Side chains at the interface of a minibinder and a YCII-related domain

The target is a YCII-related domain-containing protein from Bacillota, and the sequence here may be one domain of it. Its site combines a methionine-rich helix, a strand leading into an acidic loop, and a stretch near the C-terminus.

Target sequence: MNEQKMLYARTDYKLDEREVTEEEAMASMTYLQQLANERYLLAGVFGNMETEEVDGAMILFEAEDLAEAQRISDEDPIIKGGFYRYELKCWNLMVFPTNDKQ

Starting binder, 77 residues: KSSLELAREFYALFRAIGEQNRQYLKGQVAATKKLYPGNKVRIRHAESLLEAHEQGQKFMERVLRKRIRRKEAAEAQ

Predicted starting complex, target first:
């Protein structure tokens, strides 16, 4: 059985004036880590040491299709709780590290 | 639980998960060097992931400590 998985990039946008509670942040981190133990998933935040503030997030993860990627994203506590909305785009890899020539 | 207690719990959880991930990435660097000792690009890629994680951990720990300090100051008023 040949199955192909795609990479999706989720970018989060603040939906609500409410701040994410620590409980929802812990739940989201736990959820994403559990997924990362089972599939290719990278999650990170934007920001820098000078500001010491988070100013965005991106999650790159594999899913079989857009519908699965949407289900995975919708179940994230910070999305499900209404704190953020997201955009999903299929990520089509064009350039990557290659071996040194022999 | 108070807002401050939750912030401290989040910080502790973040550090615990971060340390587990750091150890995993260190292991991946070592394994890559053993399995592909002459492949500089593959080794550099594994090292870059570890370095990116360490930088992200450092950044987020500062963010979370700042939040804790703000909450401590608010409770002292």

The binder's first helix lies along target E22 to Q33. Its second helix covers the strand and loop from target V45 to V54, and begins near target P97. All structures and changes in binding described here are computed, and none is measured. Each design is built on and compared with the current lead, initially the starting binder.

We begin with K40→L and K71→T in the second helix. Binder K40 grazes target D100, while K71 forms a salt bridge with target E22. In this variant, predicted binding is about as strong as in the current lead, which stays in place. L40 brushes target K101 and T71 has no lasting contact, suggesting that this salt bridge contributes little.

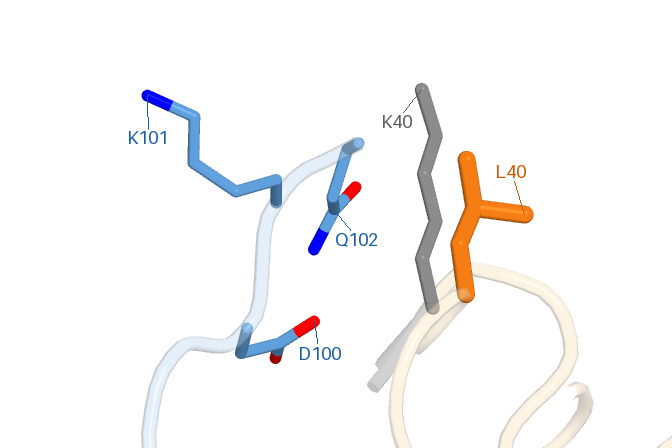
K40→L near target D100, K101 and Q102, with the old side chain gray, the new one orange and target residues blue. Only one of the repeated predictions is pictured each time, with dashes for its possible hydrogen bonds; the discussion ignores those that don't recur across predictions.

F10→A changes a first-helix ring that rests against target E22, A25, M26 and M29. Once it is introduced, the binder is predicted to become far weaker. No reliable bound arrangement emerges. Alanine's methyl group probably cannot cover the nonpolar surface that the ring buries.

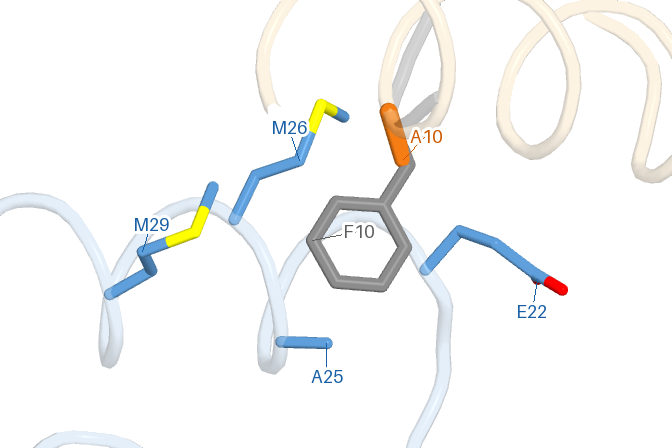
F10→A laid onto the earlier pose, with target E22, A25, M26 and M29.

F10→M changes the same ring, together with R62→N in the second helix, where arginine lies against target M49 and pairs with E52. Under these substitutions, modelled binding is much worse, and the binder's placement is uncertain. Flexible methionine may be a poor substitute for a flat ring, though removing arginine's charge could also matter.

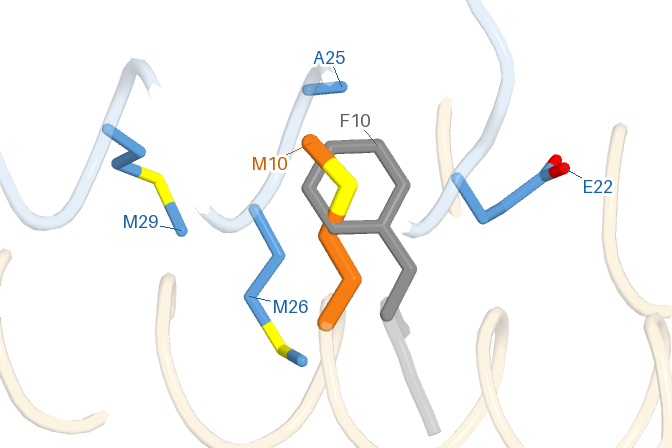
F10→M beside target E22, A25, M26 and M29.

F14→V alters another first-helix phenylalanine, which touches target M29. In a word, the prediction is better, and this design becomes the current lead. V14 still meets M29, binder E9 gains contact with target M26, and binder M60 loses target V45. A smaller side chain may let the helices settle together more comfortably.

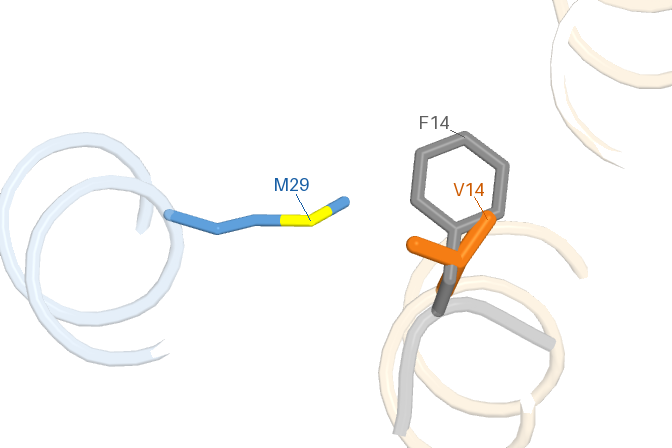
F14→V beside target M29.

N21→Y replaces the first-helix asparagine that hydrogen-bonds to target Q33. The computed effect is unfavorable for binding. Tyrosine only skims Q33, although binder M60 regains target V45. The likely cost is the hydrogen bond, since tyrosine carries its polar group much farther from the backbone.

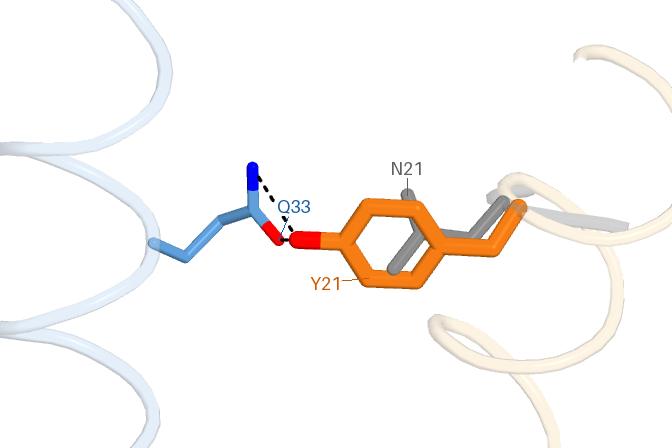
N21→Y beside target Q33.

Next come L6→R, where the first helix meets target E22 and E23, and V41→D, where the second meets target P97 and T98. Predicted affinity moves downward. R6 keeps its neighbors and adds a salt bridge to E22, D41 lies against target N99 instead, and binder A7 loses its packing with E22. The new charge pair may not repay the loss of nonpolar packing, but the two substitutions cannot be judged separately.

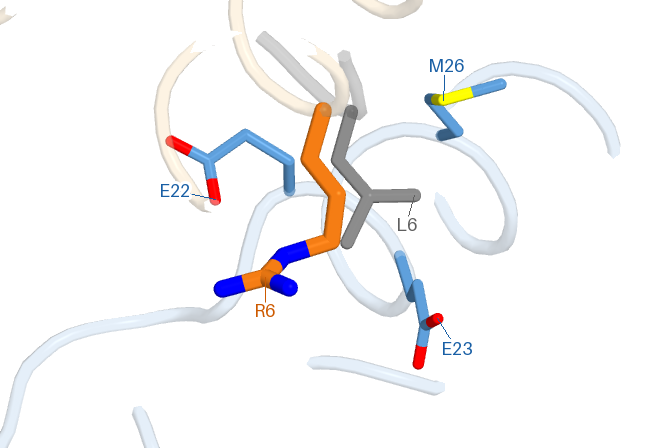
L6→R beside target E22, E23 and M26.

L13→F and I17→M sit a turn apart on the first helix. The leucine touches target M26, and the isoleucine target M29 and Q33. In this variant, modelled binding is stronger, and both substitutions join V14 in the current lead. F13 spans M26 and M29, M17 keeps the isoleucine's partners, and binder F10 regains M29. Packing is lost between binder A7 and target E22, and between binder N39 and target N99. Aromatic rings pack well against methionine, so the pair plausibly covers this patch more fully.

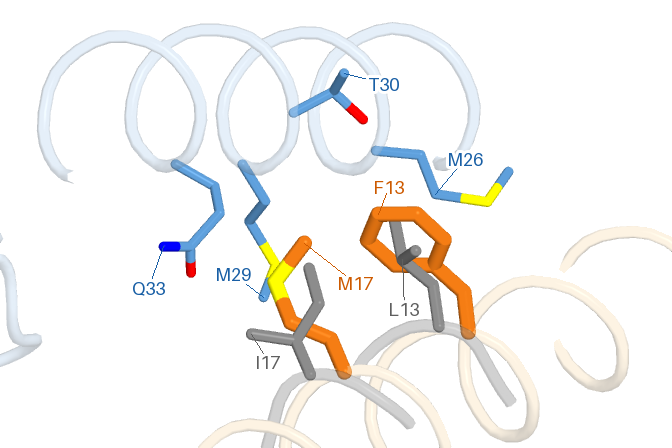
L13→F and I17→M with target M26, M29, T30 and Q33.

Consider E9→N, V14→I and N39→G. Binder E9 and V14 touch target M26 and M29 respectively, while N39, in the binder's loop, hydrogen-bonds to target D100. With these introduced, the binder is expected to be weaker. N9 and G39 hardly reach their partners, and I14 keeps M29 while binder F10 loses it. Binder V41 gains a backbone hydrogen bond to D100 and binder R67 a salt bridge to target E19, but these apparently do not offset the losses.

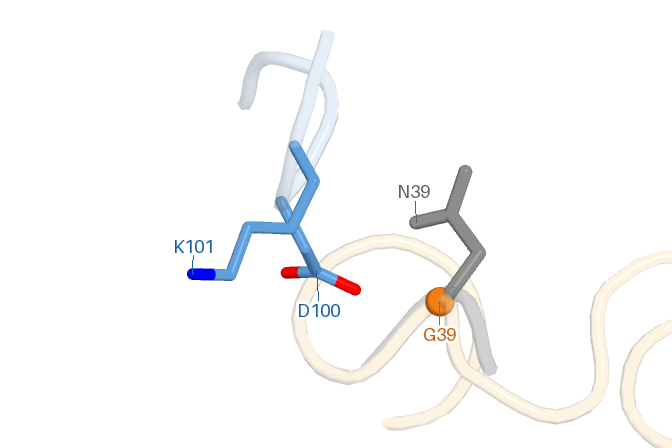
N39→G near target D100 and K101.

F59→R, M60→R and K66→M all fall in the second helix. F59 nestles among target V45, G47, N48, M49 and V54, and M60 also touches V54. K66 bonds to the backbone of target T51 and pairs with E53. Under this set, predicted binding is far worse, with no dependable placement of the binder. Burying charges against the target's valines is a likely cause, and methionine also cannot supply lysine's polar interactions.

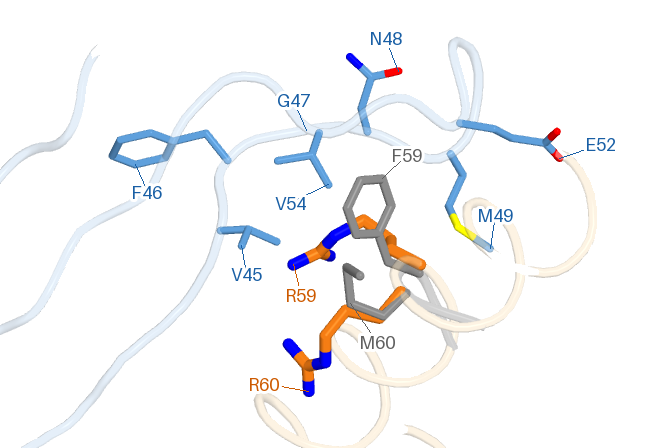
F59→R and M60→R laid onto the earlier pose, with target V45 to M49, E52 and V54.

N21→H and R62→E change the binder's hydrogen-bond partner for target Q33 and its salt-bridge partner for target E52. The prediction, in a word, is worse. H21 preserves the hydrogen bond. E62 still lies against target M49 and E52, but now puts a negative charge beside another, and binder V63 loses target V54. Repulsion is the simplest explanation, though histidine's effect is not isolated.

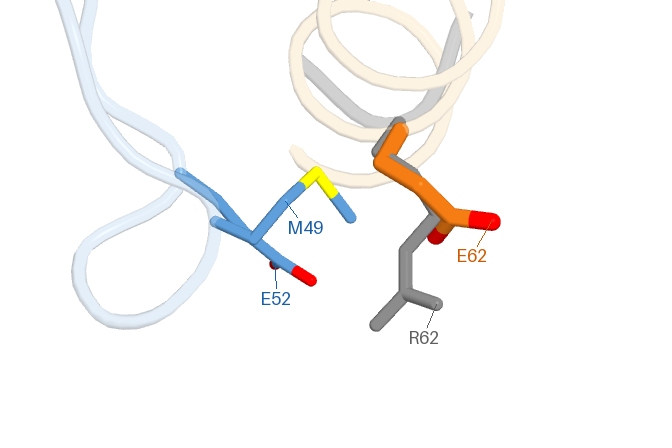
R62→E beside target M49 and E52.

F59→Y adds a hydroxyl to the ring facing the target's strand and loop, and R67→Y replaces a second-helix residue that just reaches target V54. The modelled effect on binding is strongly unfavorable. No trustworthy complex is available to explain it. The hydroxyl may be hard to bury, or the ring at binder position 67 may interfere.

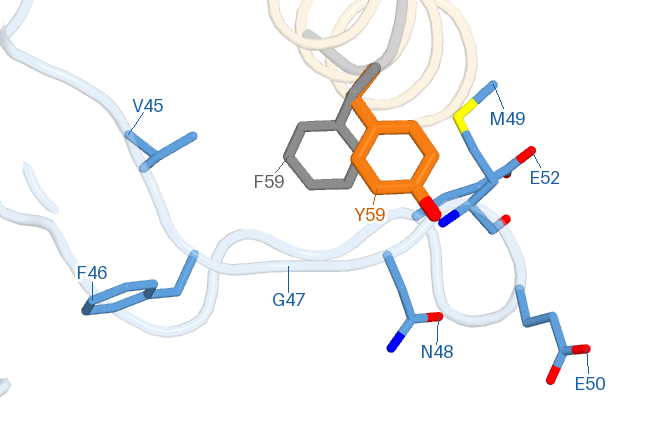
F59→Y laid onto the earlier pose, with target V45 to E50 and E52.

Another design combines A7→N, G38→D and M60→L. Binder A7 lightly touches target E22, loop residue G38 has no consistent partner, and M60 rests on target V54. Computed affinity moves sharply downward. The binder has no well-defined position, so contacts cannot identify the cause. Losing glycine's backbone freedom and introducing leucine's branched shape are both candidates.

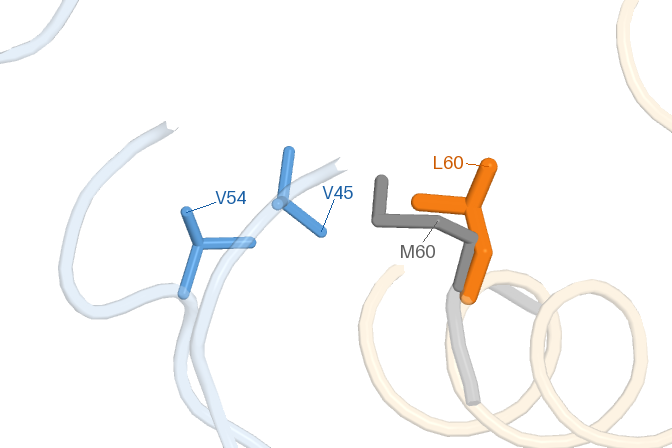
M60→L laid onto the earlier pose, with target V45 and V54.

F10→Y and F59→K alter both the ring on the target helix and the ring beside target V45 and M49. In this variant, predicted binding is far weaker than in the current lead, and the arrangement is again unresolved. Both substitutions bring polar groups to largely nonpolar contacts, so either could be responsible.

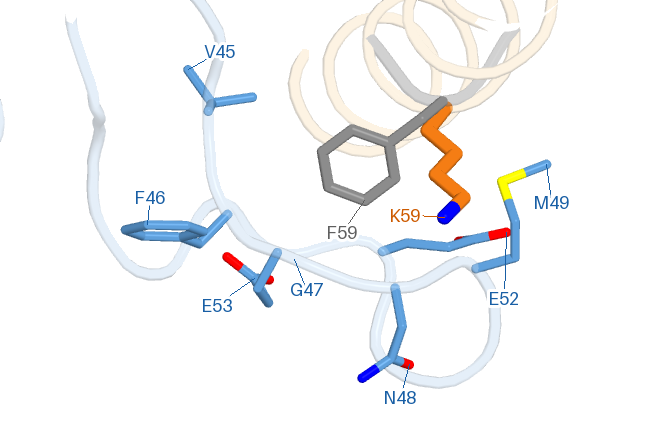
F59→K laid onto the earlier pose, with target V45 to M49, E52 and E53.

Now take A12→E, N39→D and R42→A. Binder A12 and R42, in the first and second helices, have no persistent target contact, while N39 hydrogen-bonds to target D100. Once these are introduced, the binder is predicted to be tighter, and all three enter the current lead. D39 hydrogen-bonds to target N99 instead, E12 and A42 remain without partners, and binder V63 loses target V54. These contacts do not clearly explain the gain, which might reflect a better-seated loop.

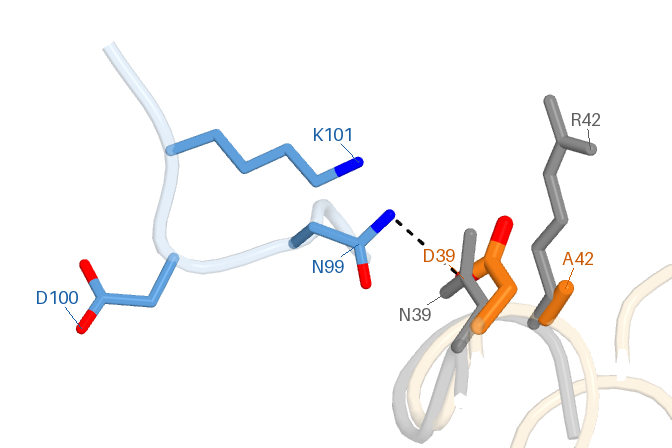
N39→D and R42→A near target N99, D100 and K101.

F59→R and R62→E change neighbors that share target M49, with R62 also pairing with target E52. Under this combination, modelled binding is much worse. The binder shifts, leaving R59 scarcely in reach of M49 and E62 without a stable partner. Binder K58, V63 and K66 lose their contacts with target M49, E53 and T51 respectively. Removing both a buried ring and a complementary charge probably unseats this part of the helix.

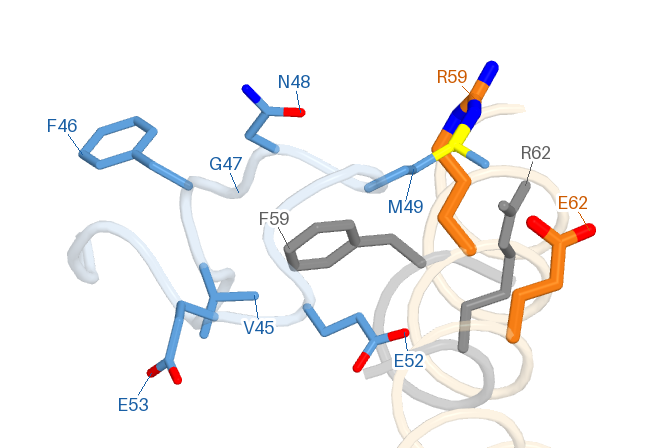
F59→R and R62→E with target V45 to M49, E52 and E53.

A7→Y, F10→N and V41→K affect the binder's marginal contact with target E22, its ring on the target helix, and its packing against target P97, T98 and N99. In brief, the prediction is far worse. No convincing complex forms. Loss of the ring would fit the earlier alanine result, although the other substitutions may contribute.

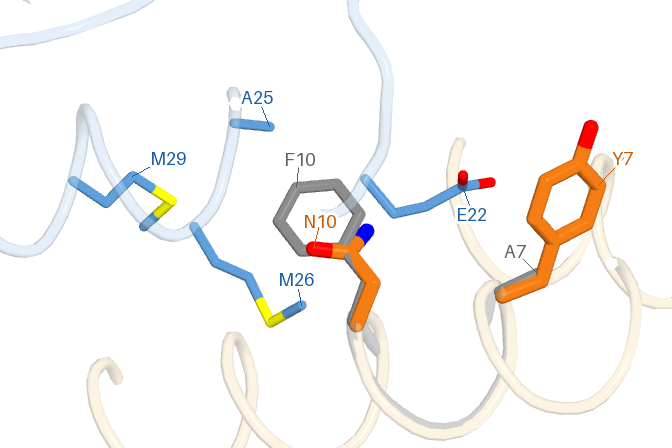
F10→N and A7→Y laid onto the earlier pose, with target E22, A25, M26 and M29.

The best design overall carries A12→E, L13→F, F14→V, I17→M, N39→D and R42→A, and is predicted to bind far better than the starting binder, with a confidently modelled interface.

Final sequence: KSSLELAREFYEFVRAMGEQNRQYLKGQVAATKKLYPGDKVAIRHAESLLEAHEQGQKFMERVLRKRIRRKEAAEAQ

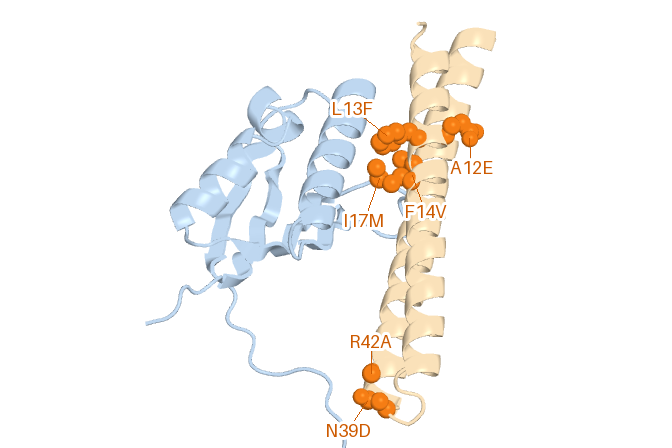
The final complex, with the target pale blue, the binder pale orange and side chains that differ from the start as orange spheres.

Against this target, the predictions favor phenylalanine at binder positions 10 and 59, one on the target helix and the other where the strand meets the loop. Every design replacing either fares much worse, though only position 10 is tested alone. Around target M26 and M29, they favor a fitted nonpolar surface, with compact V14 beside the pair F13 and M17. Binder L6, V41 and M60 supply further nonpolar packing.

At the edges, the favored binder offers a short hydrogen-bonding side chain at position 21 for target Q33, D39 for target N99, and positive R62, K66 and R70 for target E52 and E53. The predictions argue against shrinking either central ring or making it polar, placing charges on the nonpolar patches, putting bulky rings at binder positions 14 or 21, and facing target E52 with another acid.